Biochemist: The target is a transcription regulator TrmB N-terminal domain-containing protein from the TACK group.

Target sequence: MAKAANIKRKIQEEELLQILKEKGPLTRTELMEITGVPRTTLYDKLVKLILKGKVRKVPVKGNGRGRPKVYYEVVS

Starting nanobody, numbered sequentially along the chain: QVQLQESGGGLVQAGGSLRLSCAASGTTISTNIMGWYRQAPGKERELVAGITSGGRALYADSVKSRFTISRDNAKNTVYLQMNSLKPEDTAVYYCAAYDETGYYGLYWGQGTQVTVSS

Structure prediction before any mutation:
Amino acid sequence: MAKAANIKRKIQEEELLQILKEKGPLTRTELMEITGVPRTTLYDKLVKLILKGKVRKVPVKGNGRGRPKVYYEVVS
Amino acid sequence: QVQLQESGGGLVQAGGSLRLSCAASGTTISTNIMGWYRQAPGKERELVAGITSGGRALYADSVKSRFTISRDNAKNTVYLQMNSLKPEDTAVYYCAAYDETGYYGLYWGQGTQVTVSS
Repeated sequence: MAKAANIKRKIQEEELLQILKEKGPLTRTELMEITGVPRTTLYDKLVKLILKGKVRKVPVKGNGRGRPKVYYEVVS
Repeated sequence: QVQLQESGGGLVQAGGSLRLSCAASGTTISTNIMGWYRQAPGKERELVAGITSGGRALYADSVKSRFTISRDNAKNTVYLQMNSLKPEDTAVYYCAAYDETGYYGLYWGQGTQVTVSS
């Protein structure tokens, strides 16, 4: 991953919400790849959106293979 | 069943301080995202502060530096320390929980009134 992607470290909640509306559900890794925003900054924004009731976590059950993926999606 | 009970509200003069408590049962707060919200008459409920399961605090811009969210995992209780209170902080304050292990949405307390007189 290119270091230049980290220069977009600040993302507005509305921009993140729009990405999820258009391309979601998405994992935090996928959001990082799309936006170039660090995983921890994305998590802080996602938590605010979850607390505002605009986004929810959707854990995907695994059959014991690998780690279960957690997706984020817009609350309709 | 998750239950959240707020306490610590009351009447306080501007410039004063209050500490709100939110006692939780039916869930373990250290596995939740916990939040404080407020709703003034005629306004929509707004997020005031949140604390992640890892203990990271997040704040609305309007209360940053004046309010502090914290938790005591042993007491299963979340706190909101409110300093330098202003009349604009007058509202019903609600505690809420988001269970990070489930699909289900936020759980709410019943609220506690905070009134800041000038």

Structural biologist: The structures here are models, so every effect on binding is a prediction rather than a measurement.

Biochemist: What does G50P+L58Y+L106V do to the starting binder?

Structural biologist: In the binder's CDR2, G50 grazes target L51, and L58 rests on target D44, V47 and K48. L106, in CDR3, lies against target L51. The mutant is predicted to be severely damaging, with no reliable binding pose. All these changes reshape the surface facing one target helix, so any could spoil the fit.

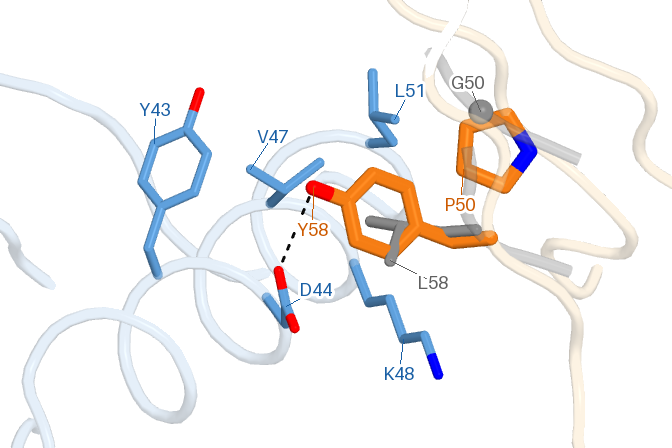
L58Y and G50P near target Y43, D44, V47, K48 and L51, with old side chains gray, new ones orange and target residues blue. Dashes in these pictures mark polar contacts in a single prediction; some don't hold up in repeat predictions, and the text doesn't count them.

Biochemist: How about R56A+Y103N?

Structural biologist: Binder R56, in CDR2, forms a salt bridge with target D44, while Y103 in CDR3 leans on the target's own R56 and V58. This is expected to be a weaker binder, and its placement is uncertain. Alanine cannot pair with aspartate, a plausible cost, though the asparagine may contribute.

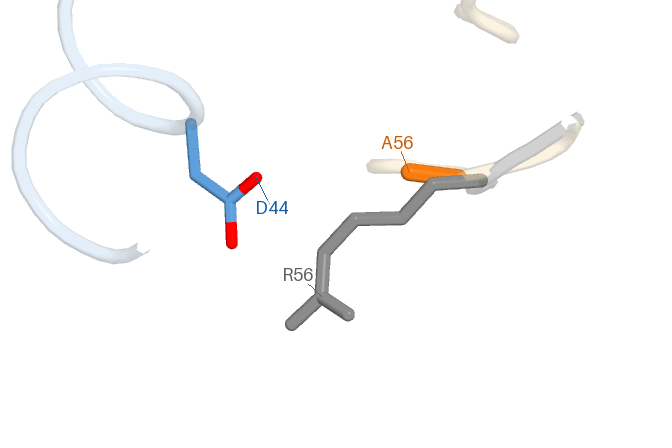
R56A beside target D44, overlaid on the starting pose.

Biochemist: And R56K+Y103R, at the same positions?

Structural biologist: Again the changes replace the partner of target D44 and the ring on target R56 and V58. They are computed to be unfavorable, and no convincing complex emerges. Lysine keeps the charge but may not reproduce arginine's reach and hydrogen bonding. Alternatively, the new arginine may be repelled by the target's basic strand.

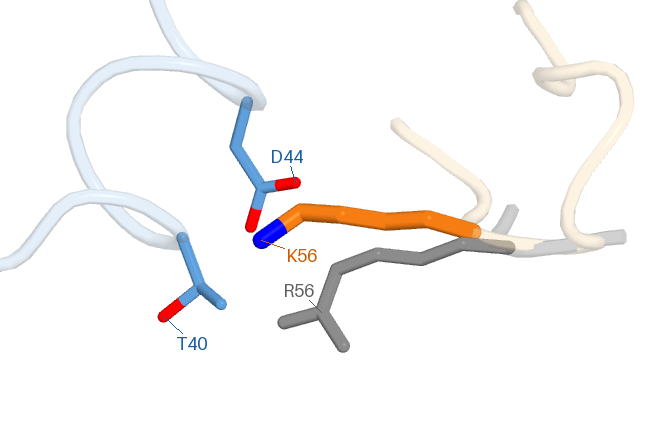
R56K near target T40 and D44, overlaid on the starting pose.

Biochemist: What happens with T52V+G102Q?

Structural biologist: Binder T52, in CDR2, sits against target Y43 and V47, and G102 in CDR3 just brushes target K57. The pair is predicted to diminish binding, leaving the pose unresolved. Valine is about threonine's size but lacks its hydroxyl, which may matter here, although glutamine could also be responsible.

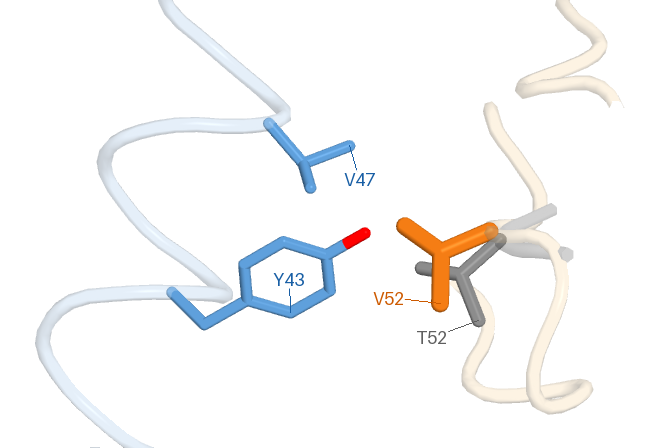
T52V near target Y43 and V47, overlaid on the starting pose.

Biochemist: What about R56L+G102W+L106W?

Structural biologist: These replace the binder's salt bridge to target D44, the glycine skimming target K57 and the leucine on target L51. The mutant is predicted to be damaging and finds no dependable pose. Losing the charge pair or adding bulky tryptophans could explain it.

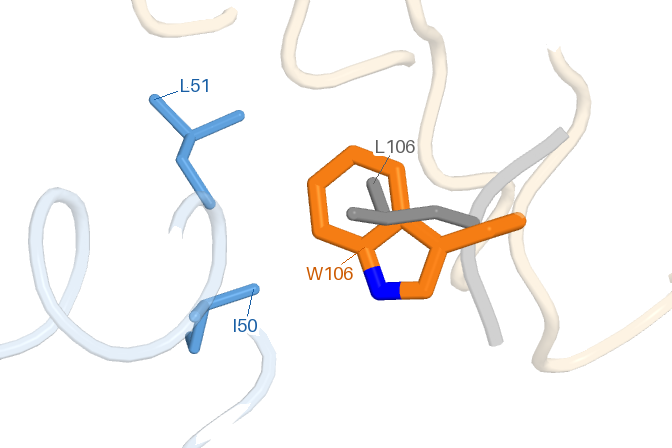
L106W near target I50 and L51, overlaid on the starting pose.

Biochemist: How does Y98D+Y103E+L106V fare?

Structural biologist: Binder Y98, in CDR3, lies against target I50 and K57 and hydrogen bonds to the K57 backbone. Y103 covers target R56 and V58, and L106 meets target L51. A weaker binder is expected, with no trustworthy placement. Acids might seem suited to a basic strand, but aspartate probably cannot replace Y98's packing and reach. The other changes prevent firm blame.

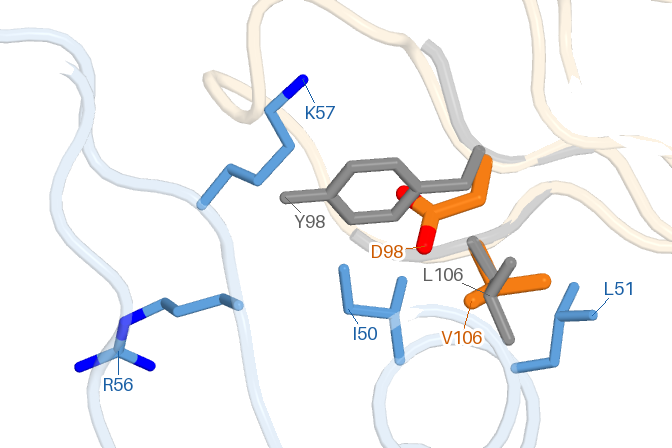
Y98D and L106V near target I50, L51, R56 and K57, overlaid on the starting pose.

Biochemist: And Y59E+Y103D?

Structural biologist: Binder Y59, in CDR2, hydrogen bonds through its backbone to target K48, and Y103 rests on target R56 and V58. These changes are predicted to be tolerated, with no real gain, so the starting design remains the current lead. E59 only grazes target K48, D103 has no lasting contact, and binder L106 loses its packing on target L51. Neither tyrosine appears essential.

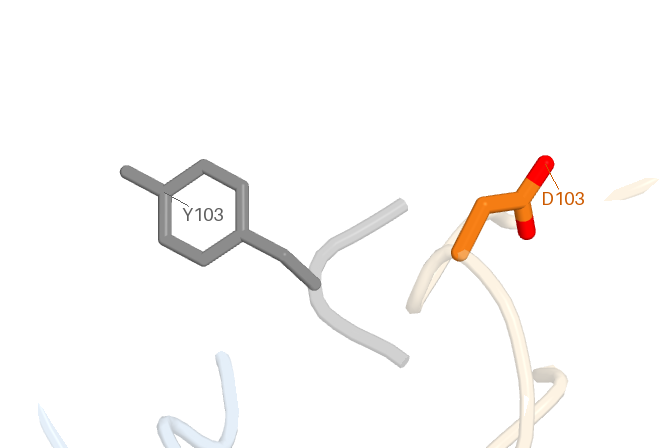
Y103D, with the old binder overlaid on the new pose and no target residue close enough to draw.

Biochemist: What comes of M34V+Y103P?

Structural biologist: Binder M34, in CDR1, makes only glancing contact with target L51, while Y103 lies on target R56 and V58. The mutant is predicted to boost binding and becomes the current lead. V34 still just brushes target L51, and P103 has no stable contact, so the contacts don't explain the gain. Proline might stiffen CDR3, or valine might settle the binder's core.

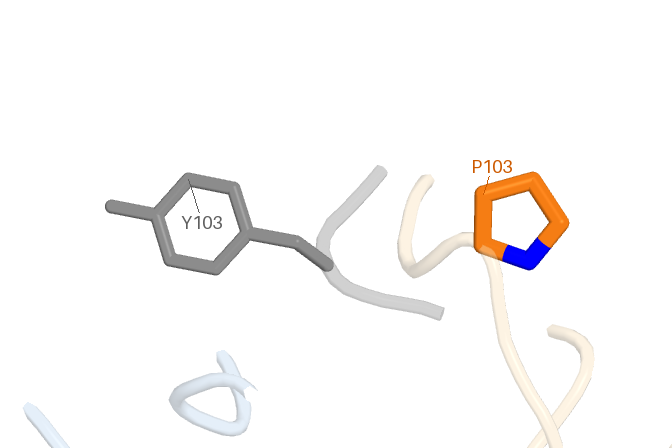
Y103P, with the old binder overlaid on the new pose and no target residue close enough to draw.

Biochemist: On that background, what does G50D+Y104T do?

Structural biologist: Binder G50 grazes target L51, and Y104 in CDR3 stretches along target K57, V58 and P59. This is computed to be highly unfavorable, with no credible pose. Aspartate may force bulk and charge into a tight spot beside a hydrophobic leucine, though the lost ring could also count.

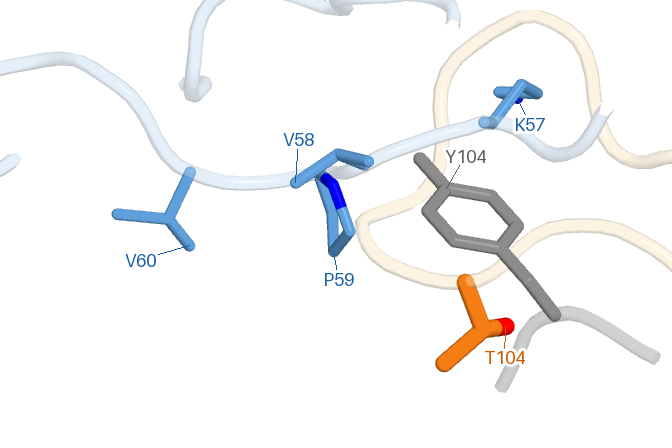
Y104T near target K57, V58, P59 and V60.

Biochemist: And L58F+Y104E?

Structural biologist: Binder L58 contacts target D44, V47 and K48, and Y104 lines the stretch from target K57 to P59. Binding is predicted to be essentially unchanged, so neither change is kept. F58 rests on target V47, K48 and L51, while E104 only skims target R56 through P59. A gain and a loss may cancel, or both changes may be neutral.

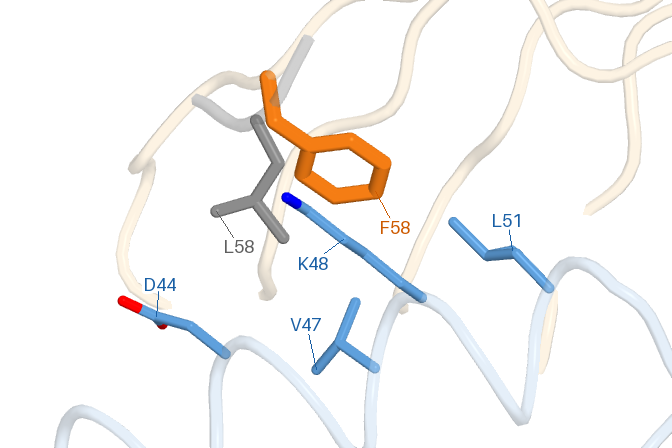
L58F near target D44, V47, K48 and L51.

Biochemist: What about T52S+L58F?

Structural biologist: Binder T52 touches target Y43 and V47, next to L58 on target D44, V47 and K48. The pair is predicted to be advantageous, and both changes enter the current lead. S52 keeps its hydroxyl and packs against target Y43 alone. F58 again trades target D44 for L51, giving the ring a more hydrophobic seat. That may help, but neither change is tested alone.

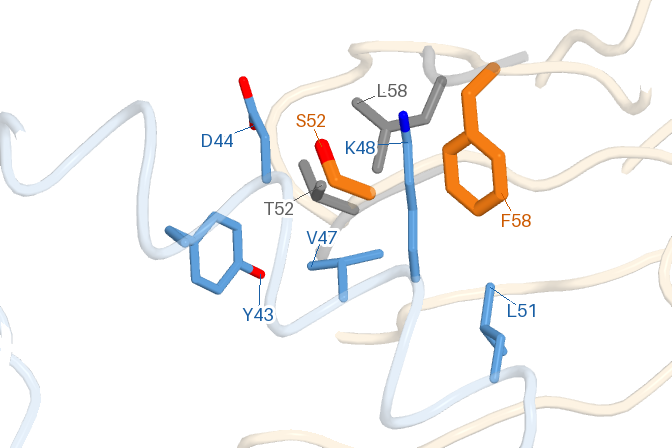
L58F and T52S near target Y43, D44, V47, K48 and L51.

Biochemist: How does T28S+T101Y+G102R compare?

Structural biologist: In the current lead, none of these binder residues holds a persistent contact, whether T28 in CDR1 or T101 and G102 in CDR3. The mutant is expected to be a stronger binder and takes over as the current lead. The new side chains make no lasting contact either. Binder P103 now meets target K57, Y104 leaves target K57 and V58, and binder R56 loses packing on target D44 while keeping its salt bridge. CDR3 may be rearranging, but the contacts offer no clear cause.

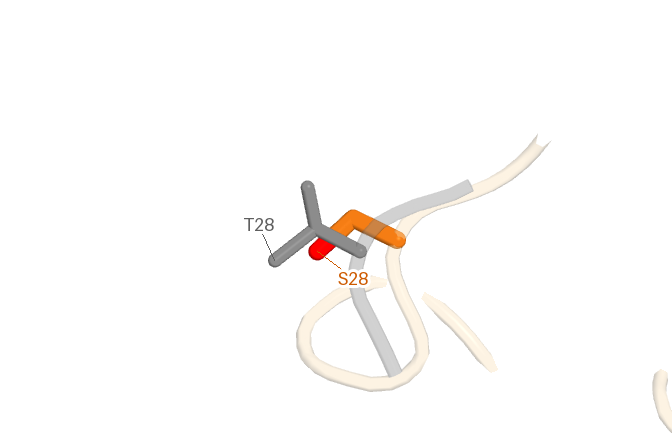
T28S, with no target residue close enough to draw.

Biochemist: What is the effect of G50S+F58L?

Structural biologist: Binder G50 sits just within reach of target L51, and F58 covers target V47, K48 and L51. The changes are predicted to diminish binding sharply, and the pose becomes unreliable. Leucine at 58 supports a pose in earlier leads, so I suspect the serine: even a small side chain may crowd target L51.

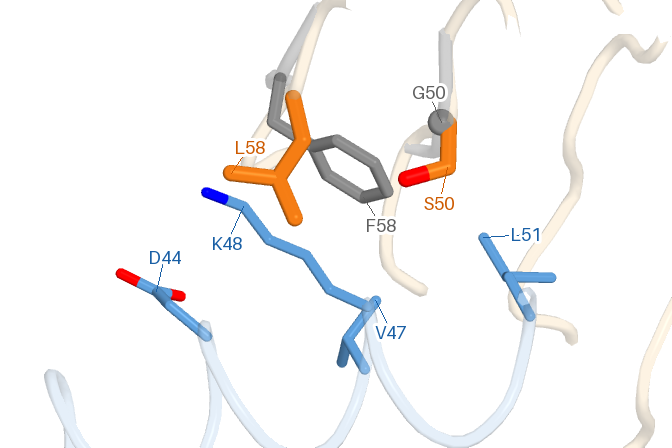
F58L and G50S near target D44, V47, K48 and L51, overlaid on the current lead's pose.

Biochemist: And F58Y+L106R?

Structural biologist: Binder F58 spans target V47, K48 and L51, while L106 now only brushes target I50 and L51. A much weaker binder is expected. Y58 retains only target K48, and binder L47 loses target K52. R106 hydrogen bonds to the target L51 backbone, and binder I33, Y98 and E100 gain packing on target I50, R56 and K57, respectively. Those additions apparently cannot make up for the disturbed hydrophobic patch, though either change could be the cause.

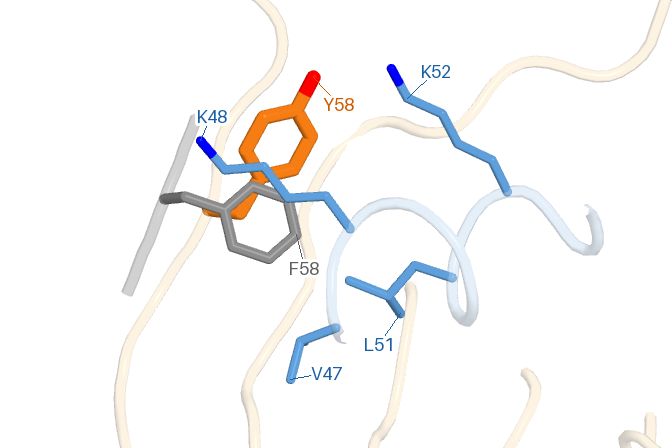
F58Y near target V47, K48, L51 and K52.

Biochemist: What about P103Y+Y104E?

Structural biologist: Binder P103 rests on target K57, and Y104 no longer has a consistent contact. The mutant is predicted to be tolerated but no better, so the current lead stays. Y103 lies against target K57 and P59, while E104 stays clear of the target. This part of CDR3 seems permissive.

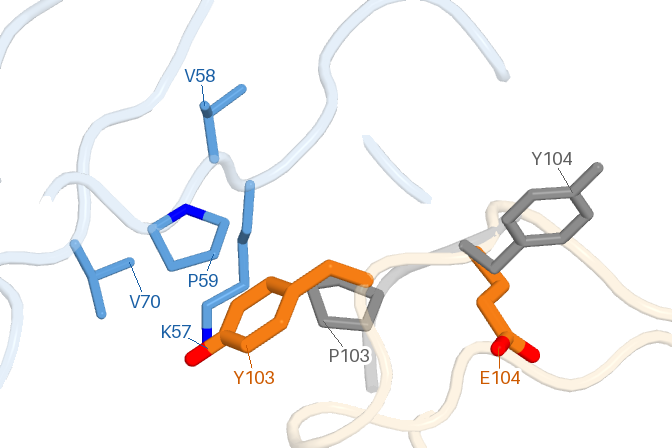
P103Y and Y104E near target K57, V58, P59 and V70.

Biochemist: How does I33V+G50K do?

Structural biologist: Binder I33, in CDR1, presses on target V47 and L51, and G50 grazes that same leucine. The pair is computed to be strongly unfavorable, without a well-defined pose. Valine may loosen the packing, but lysine is the likelier problem, since every mutant replacing G50 suffers a large predicted loss.

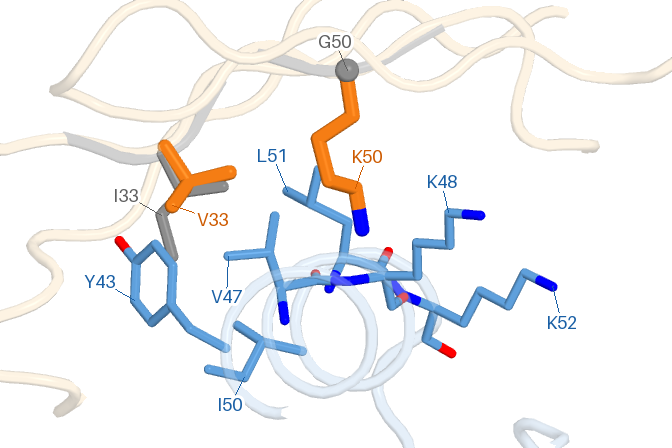
G50K and I33V near target Y43, V47, K48, I50, L51 and K52, overlaid on the current lead's pose.

Biochemist: And I33N+S52D+F58Y?

Structural biologist: Binder I33 and F58 share target V47 and L51, with F58 also on target K48. S52 now only lightly touches target Y43 and V47. The changes are predicted to be very damaging, and no reliable complex forms. Each adds polarity around a hydrophobic patch, where burying polar groups is probably costly.

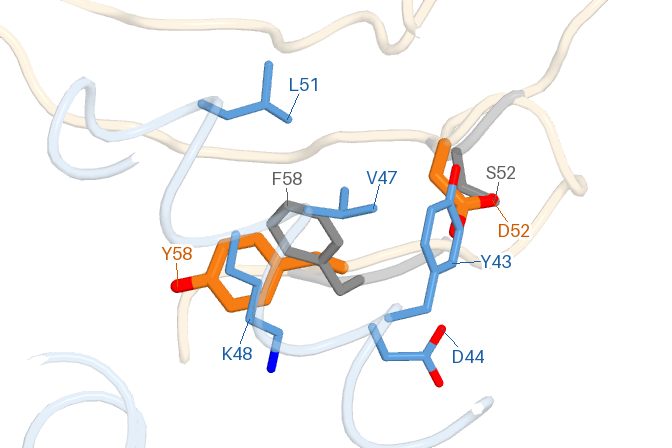
F58Y and S52D near target Y43, D44, V47, K48 and L51, overlaid on the current lead's pose.

Biochemist: What does F58W+Y98V+L106K give?

Structural biologist: Binder F58 covers target V47, K48 and L51. Y98 lies on target I50 and K57, bonding to the latter's backbone, and L106 skims target I50 and L51. This is expected to be a far weaker binder, with its placement unresolved. Tryptophan may be too large, valine lacks tyrosine's ring and hydroxyl, and lysine brings charge near hydrophobic residues. Their effects cannot be separated.

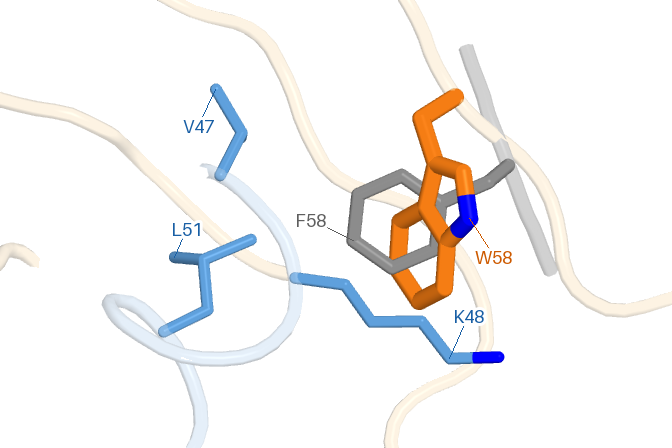
F58W near target V47, K48 and L51.

Biochemist: Which design comes out best overall?

Structural biologist: The current lead, carrying T28S+M34V+T52S+L58F+T101Y+G102R+Y103P. It is predicted to be a much stronger binder than the start, though its modeled interface is only moderately certain.

Final sequence: QVQLQESGGGLVQAGGSLRLSCAASGTSISTNIVGWYRQAPGKERELVAGISSGGRAFYADSVKSRFTISRDNAKNTVYLQMNSLKPEDTAVYYCAAYDEYRPYGLYWGQGTQVTVSS

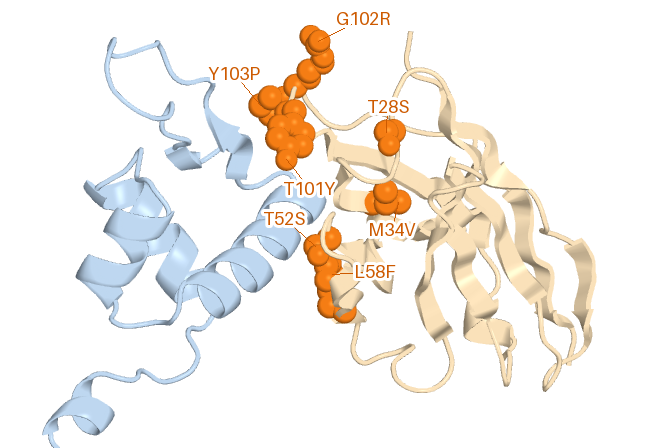
The final complex, with the target pale blue, the binder pale orange and side chains that differ from the start as orange spheres.

Biochemist: What does this target want from a binder?

Structural biologist: The predictions favor hydrophobic cover for the helical patch around target V47 and L51. Binder I33 and F58 supply it, with framework L47 on target L51 and K52, and framework Y37 packing on target L51 and hydrogen bonding to its backbone. They also favor glycine at binder position 50 and a small hydroxyl-bearing residue at 52.

Around that patch, the favored design keeps binder R56 paired with target D44, and Y98 against target I50 and K57. Binder E100 hydrogen bonds to target Y43 and forms a salt bridge with target K57. Binder positions 103 and 104 allow more variety.

The predictions argue against any side chain tried at binder position 50, tyrosine or tryptophan at 58, added polarity near the hydrophobic patch, and replacing R56, Y98 or L106. Every mutant combines changes, so these preferences remain inferences.